# Fitting an antibody to a charged patch on a Methylobacterium protein

How do you grip a surface where opposite charges sit almost side by side? That was the problem posed by this site on a carph-isopro domain-containing protein from an unclassified Methylobacterium. Acids and bases crowded along its short helices, beside loops that offered backbone and a few hydrophobic side chains.

The target, possibly a single domain of that protein: MSKVKGIIDRFDSAYEVARALNLRNTTQVAQMIKRDSIPAWHWVRLVEAGKERGIVITFEELARMHARPTLTTARPIQLAH

The starting antibody Fv: VH: QVQLQQSDAELVKPGASVKISCKASGYTYGYPYIHWVKQKPEQGLEWIGYINIKTGNTKYNEKFKGKATLTADKSSSTAYMQLNSLTSEDSAVYFCKMGPESYWGQGTTLTVSS VL: DIVMTQSQKFMSTSLGNRVSVTCKASQNVGDDVAWFQQKPGQSPKTLIYSADLRYSGVPDRFTGSGSGTDFTLTINNVQSEDLAEYFCQQSENGPKTFGGGTKLEIK

This is the structural model for those sequences.
Amino acid sequence: MSKVKGIIDRFDSAYEVARALNLRNTTQVAQMIKRDSIPAWHWVRLVEAGKERGIVITFEELARMHARPTLTTARPIQLAH
Amino acid sequence: QVQLQQSDAELVKPGASVKISCKASGYTYGYPYIHWVKQKPEQGLEWIGYINIKTGNTKYNEKFKGKATLTADKSSSTAYMQLNSLTSEDSAVYFCKMGPESYWGQGTTLTVSS
Amino acid sequence: DIVMTQSQKFMSTSLGNRVSVTCKASQNVGDDVAWFQQKPGQSPKTLIYSADLRYSGVPDRFTGSGSGTDFTLTINNVQSEDLAEYFCQQSENGPKTFGGGTKLEIK
């Protein structure tokens, strides 16, 4: 399941998420789910909207969802020479 | 894994009231909304409304205001739907669900018969 | 209220065939459409969300398409376990509303 889908499902609807993020409609929410990414400029409003509704969403959680692998899974950088 | 367990089928007379329960168990982190849906035999589904079990906030389909009353017991993770002034039109299977599209209870059959 | 219309109440097909179930919204609902499968005697199960995304564990022979007002659930390589009723649902605006359902029979 998409990690973003897991966040969106905590709300009563994708419509409520679109309203909280001041989006015109739910298409942008659907695109976030499809890309499995929430643009960072939405994070503050998303966390605040969650608090208003008894939904826990943290900035750490959002950051980890968007982080690149940090350890042995990283590919070595190839030097020109 | 989330599971939603609903109360048993009910056979009741017109004019009575009934209270259907929906108990959530398993991993329910972050899913405070329980939605209720009515399904009549050989007909479509109707959304009744929701309750936020953490805040107590409700929203109703206008069609069901006065017919349905949604409550919750946060400590037991149980949502309730009371249906009042029952008529044969209320005979249906009633589902609870958690999340917009994710988890459904098994359904509770209500039969209103004289 | 937004009316979701599934014009075909019944469809009949054979194993291995491709079928398409359609749903029309009375006004623009963007991509906020889900498709559910309900087998006899069971509760509904989510197949598709956001018009064209498969829910976890749903076989890729189920595909969703459409945007705005016209939506389609396509079942490729129909299997015997696909005997069910299929519903669309919008959650874009107003009370959530469902299509009337399409019953799929397997010969």

Every structure and outcome here was computed, and none was measured. I mark the antibody's heavy and light chains H: and L:, leave target residues unprefixed, and number each chain sequentially, without an antibody numbering scheme. Each candidate was built on the current lead and compared with it.

## The light-chain loops

In the L:E92L variant, the predicted association with the target was about as strong as in the starting design. L:Glu92, in CDR-L3, had hydrogen-bonded to Thr26 and rested against it. Leucine kept only the packing, while L:Asp32 picked up a hydrogen bond to Thr26, perhaps compensating. The lead stayed as it was.

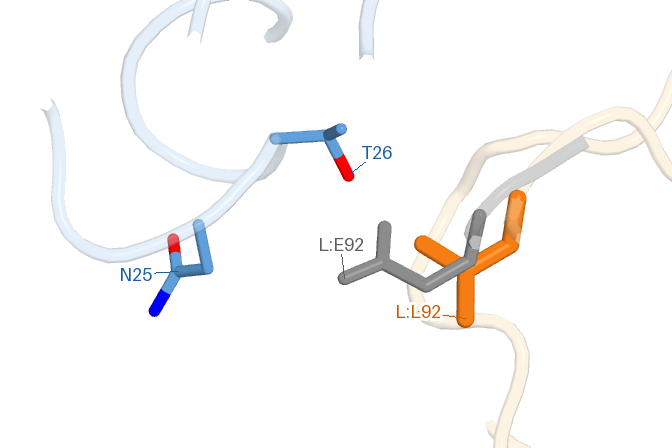
L:E92L near target Asn25 and Thr26, with the old side chain gray, the new one orange and target residues blue. Throughout, dashed lines are the polar contacts of just the one model drawn; some don't hold up in repeat predictions, and the text doesn't count them.

The next candidate, L:S50G, was predicted to bind far more weakly and was dropped. L:Ser50, in CDR-L2, had only grazed Ile33 and Lys34, yet with glycine no reliable complex emerged. Such faint contacts hardly explained the loss; glycine's flexibility may have unsettled the loop.

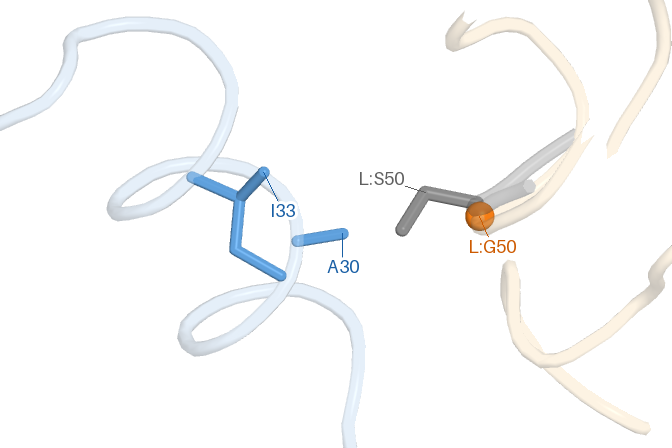
L:S50G laid onto the earlier pose, near target Ala30 and Ile33.

## CDR-H1 and CDR-H3

With H:P32T, predicted binding held. The CDR-H1 proline had made no steady contact, whereas threonine leaned on Ile55, and new contacts appeared elsewhere, including H:Lys54 against Gly54. They added up to no clear advantage, and the proline stayed.

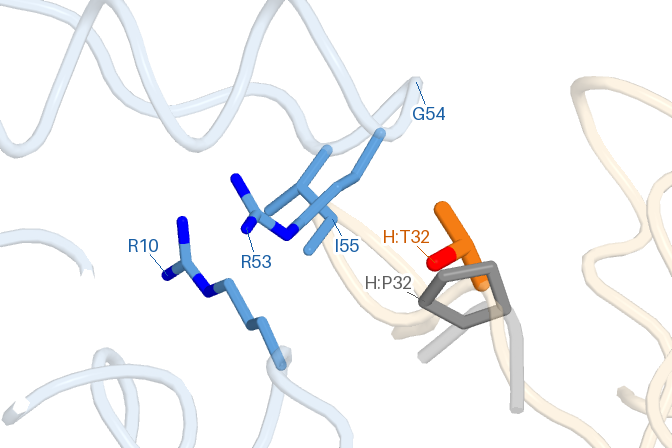
H:P32T near target Arg10, Arg53, Gly54 and Ile55.

In the H:E101K variant, modelled binding was also about as strong as in the current lead. H:Glu101, in CDR-H3, had formed a salt bridge with Lys5 while sitting close to the like charge of Asp9. Lysine gave up both and merely brushed Asp9. The pose shifted: H:Tyr33 gained a hydrogen bond to Glu16, while L:Asp52 and L:Leu53 lost hold of Lys34. This apparently even trade was not kept.

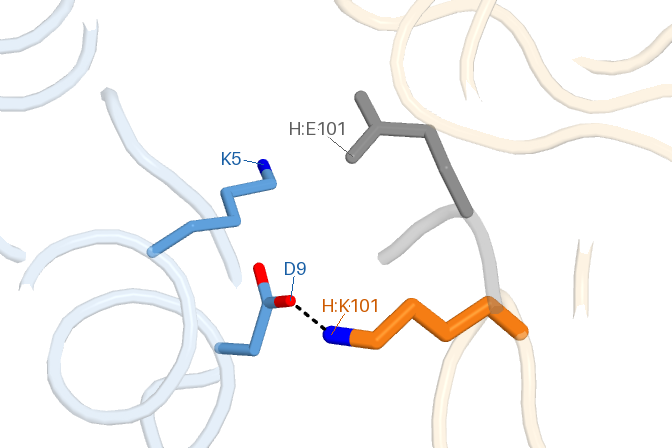
H:E101K beside target Lys5 and Asp9.

Next door, H:P100A was predicted to bind more strongly, and it became the current lead. Both proline and alanine packed against Asp9, so why the difference? Alanine has the backbone NH that proline lacks, and in subsequent models its backbone hydrogen-bonded with Asp9. A small residue with a free amide plausibly suited this spot.

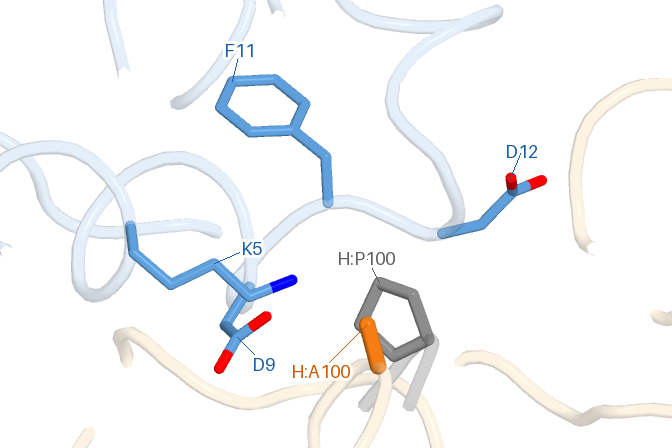
H:P100A near target Lys5, Asp9, Phe11 and Asp12.

At the same position, H:A100K worsened predicted binding. Lysine might seem a natural partner for Asp9 and Asp12, but it only skimmed them, along with Ser13 and Ala14. Although L:Lys96 gained a salt bridge to Asp12 and H:Tyr33 a hydrogen bond to Glu16, L:Tyr49 lost Met1 and Ser2. The long side chain probably disturbed the close fit, so alanine remained.

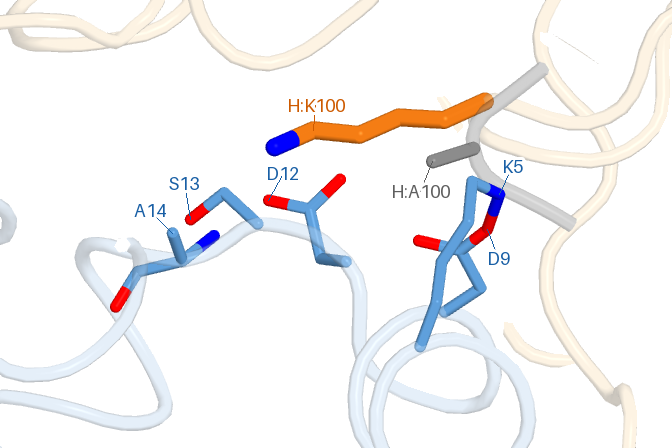
H:A100K near target Lys5, Asp9, Asp12, Ser13 and Ala14.

In the H:G30P+H:Y31E variant, the predicted association was far weaker, and the pair was discarded. In CDR-H1, H:Gly30 had lightly touched Arg10, Ile55 and Val56, and H:Tyr31 had lain against Arg10. Afterwards the antibody could not be placed with confidence. A constrained backbone or the missing ring could have been responsible; this candidate could not separate them.

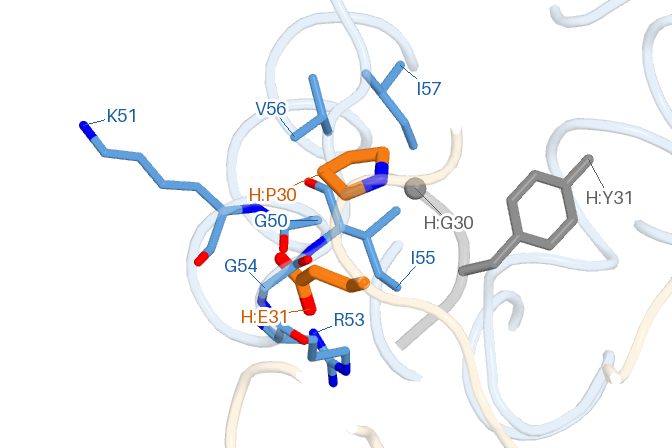
H:G30P+H:Y31E laid onto the earlier pose, near target Arg53, Gly54, Ile55 and Val56.

## The amino-terminal edge

L:Y55E was expected to bind about as strongly as the current lead. This CDR-L2 tyrosine had packed on Met1, and glutamate instead formed a salt bridge with Lys5. Some contacts appeared elsewhere, but framework residue L:Tyr49 lost its packing on Met1 and its hydrogen bond to the Ser2 backbone. Gains and losses seemed to cancel, and tyrosine stayed.

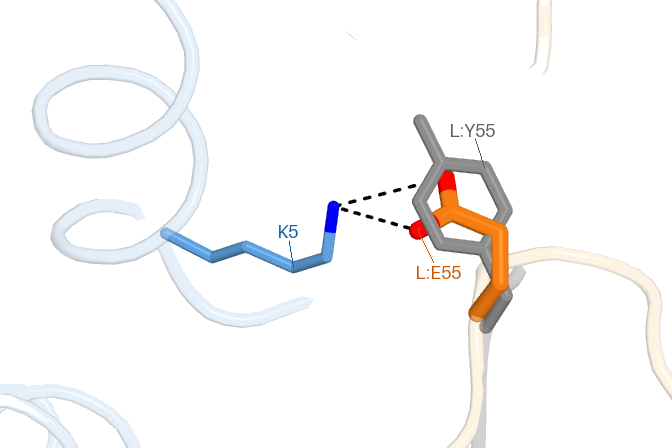
L:Y55E beside target Lys5, with the old binder laid onto the new pose.

## Around Ile55 and Lys34

With H:P32A, predicted binding improved, giving a new lead. Proline, which by now packed on Ile55, gave way to an alanine that only brushed Arg10, Arg53, Gly54 and Ile55. Meanwhile, H:Tyr33 gained a hydrogen bond to Glu16, and L:Lys96 one to the Asp12 backbone. Threonine had not helped here on an earlier lead, so I would infer that smallness let the neighbours settle.

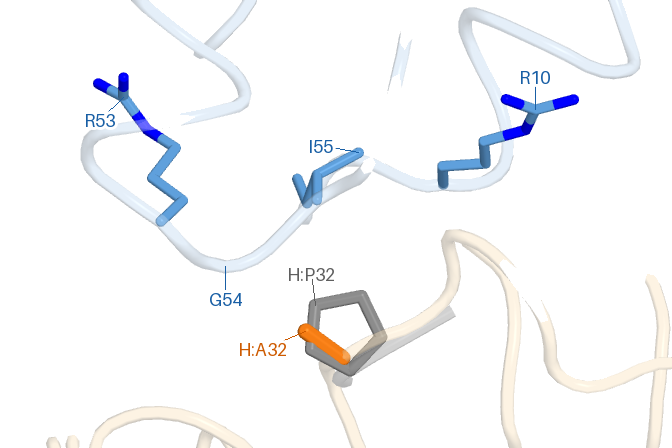
H:P32A near target Arg10, Arg53, Gly54 and Ile55.

In the L:D31Y variant, modelled binding was stronger than in the current lead, and the substitution was carried forward. The CDR-L1 aspartate had formed a salt bridge with Lys34; tyrosine lay across Thr27, Ala30 and Lys34. Exposed salt bridges compete with water, and covering this helical face with a ring was probably worth more.

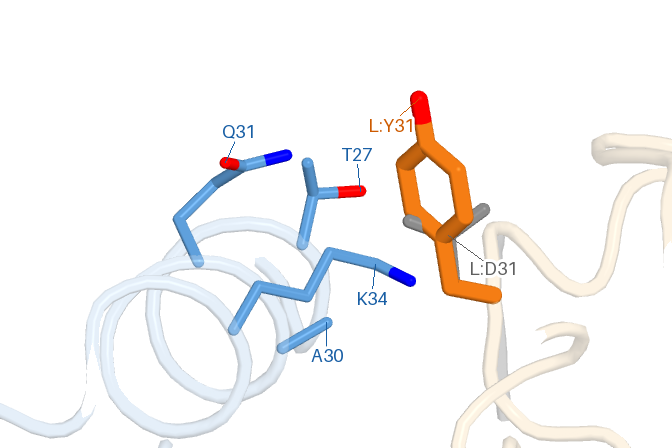
L:D31Y beside target Thr27, Ala30, Gln31 and Lys34.

## The acidic centre and the heavy-chain rim

H:G99R was predicted to bind far more weakly and was rejected. The CDR-H3 glycine had scarcely reached Asp9. Arginine formed a salt bridge with it and packed on Asp9, Asp12 and Ser13, but also came near the positive Lys5. H:Ala100 lost its backbone hydrogen bonds with Asp9, and H:Tyr33 its packing on Glu16. Bulk and repulsion apparently outweighed the new charge pair.

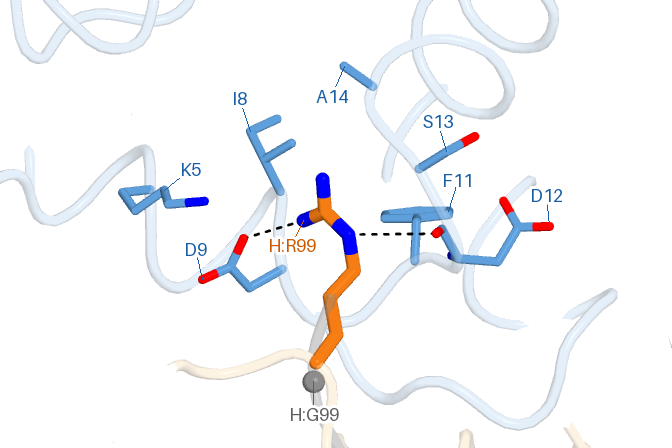
H:G99R among target Lys5, Asp9, Asp12 and Ser13.

With H:G30M+L:E92Q, predicted binding improved, and both entered the lead. Where glycine had made glancing contacts, H:Met30 packed on Arg10 and Val56 and formed a backbone-to-backbone hydrogen bond with Val56. L:Glu92 had by then only grazed Tyr15 and Thr26, whereas glutamine hydrogen-bonded to Thr26. H:Lys54 also bonded to the Gly54 backbone, and L:Tyr49 packed on Ser2. From this candidate alone, neither substitution could claim the credit.

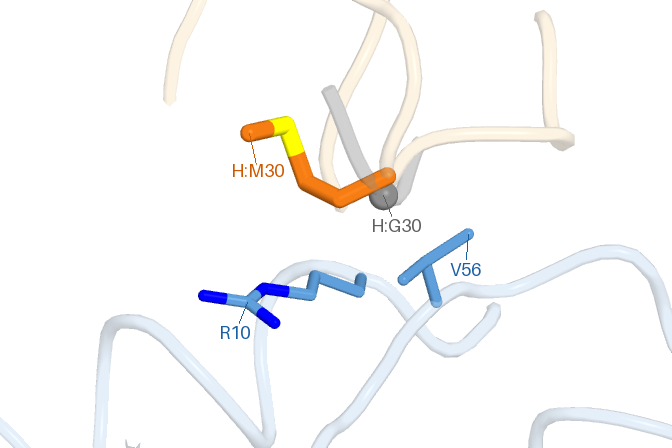
The H:G30M substitution beside target Arg10 and Val56.

In the H:Y31D variant, the predicted association was far weaker, with no dependable pose, so tyrosine stayed. Its ring had packed on Arg10, and an acid was evidently a poor replacement, despite the opposite charge. This suggested that the ring's broad surface mattered, and that H:Y31E could have contributed to the earlier loss.

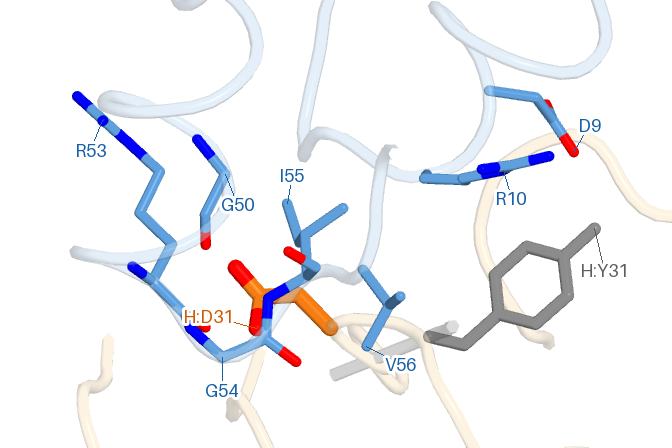
H:Y31D laid onto the earlier pose, near target Asp9, Arg10 and Ile55.

H:N52I, in CDR-H2, was also expected to bind far more weakly and was set aside. Asparagine had hydrogen-bonded to the Arg53 backbone, whereas isoleucine could only pack against that residue. Despite some light-chain gains, H:Met30 lost its packing on Val56, H:Tyr33 its packing on Glu16, and H:Tyr50 its hydrogen bond to Asp12. The asparagine seemed to position this whole side of the interface.

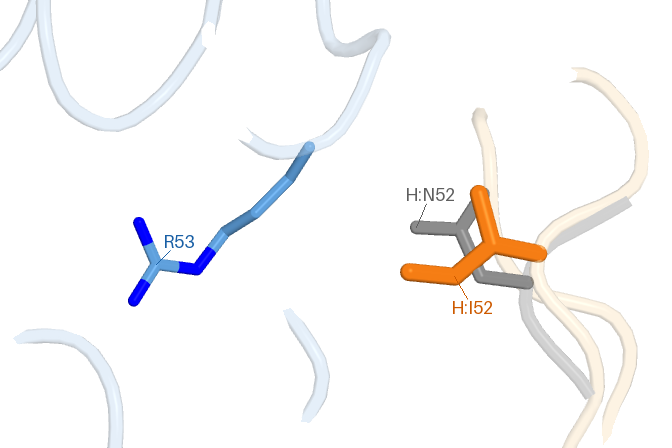
H:N52I beside target Arg53.

## Beside Thr26

With the reversion L:Q92E, predicted binding held, and the lead kept its glutamine. Glutamate gave up the hydrogen bond to Thr26 and only brushed that residue and Tyr15. Since this cost little, H:G30M had probably supplied most of the paired gain.

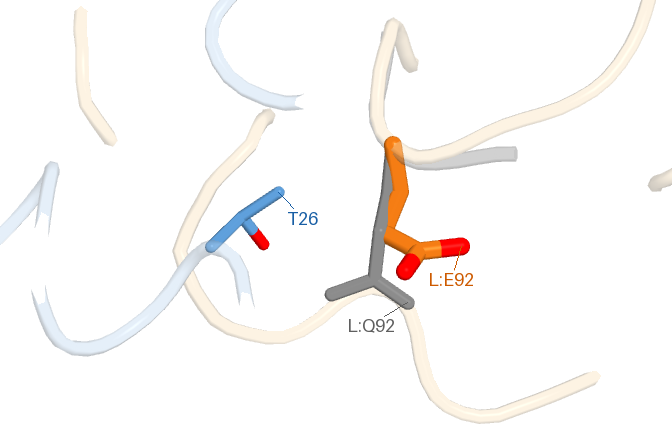
L:Q92E beside target Thr26.

## What this surface asked for

The best design carried H:G30M+H:P32A+H:P100A+L:D31Y+L:E92Q. It had a confidently modelled interface and was predicted to bind far more strongly than the starting antibody.

Its sequence: VH: QVQLQQSDAELVKPGASVKISCKASGYTYMYAYIHWVKQKPEQGLEWIGYINIKTGNTKYNEKFKGKATLTADKSSSTAYMQLNSLTSEDSAVYFCKMGAESYWGQGTTLTVSS VL: DIVMTQSQKFMSTSLGNRVSVTCKASQNVGYDVAWFQQKPGQSPKTLIYSADLRYSGVPDRFTGSGSGTDFTLTINNVQSEDLAEYFCQQSQNGPKTFGGGTKLEIK

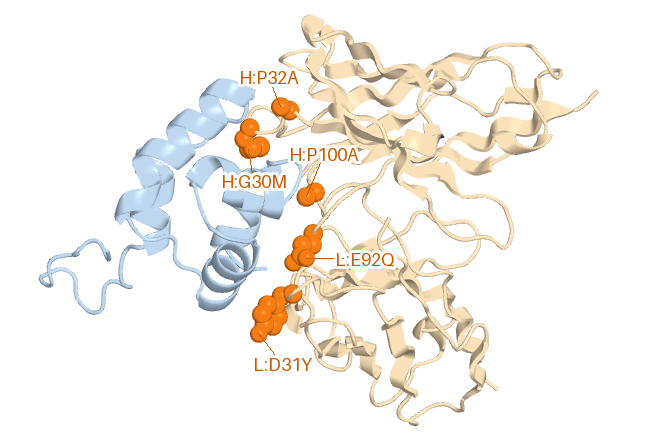
The final complex, with the target pale blue, the binder pale orange and side chains that differ from the start as orange spheres.

At the centre, the predictions favored small residues, H:Gly99 and H:Ala100, which let the CDR-H3 backbone meet Asp9. They favored a small H:Ala32 too, beside H:Tyr33 on Glu16 and H:Tyr50 on Asp12. Around the rim, they favored broad packing side chains: H:Met30 on Arg10 and Val56, H:Tyr31 on Arg10, and L:Tyr31 across Thr27, Ala30 and Lys34. H:Asn52 supplied a hydrogen bond to the Arg53 backbone, and L:Tyr49 covered the amino terminus. L:92, L:55 and H:101 tolerated the alternatives tried.

The predictions argued against long basic side chains at H:99 or H:100, an acid at H:31, isoleucine at H:52 and glycine at L:50. For all the charge on this surface, they favored close fit, backbone hydrogen bonds and packing over added salt bridges.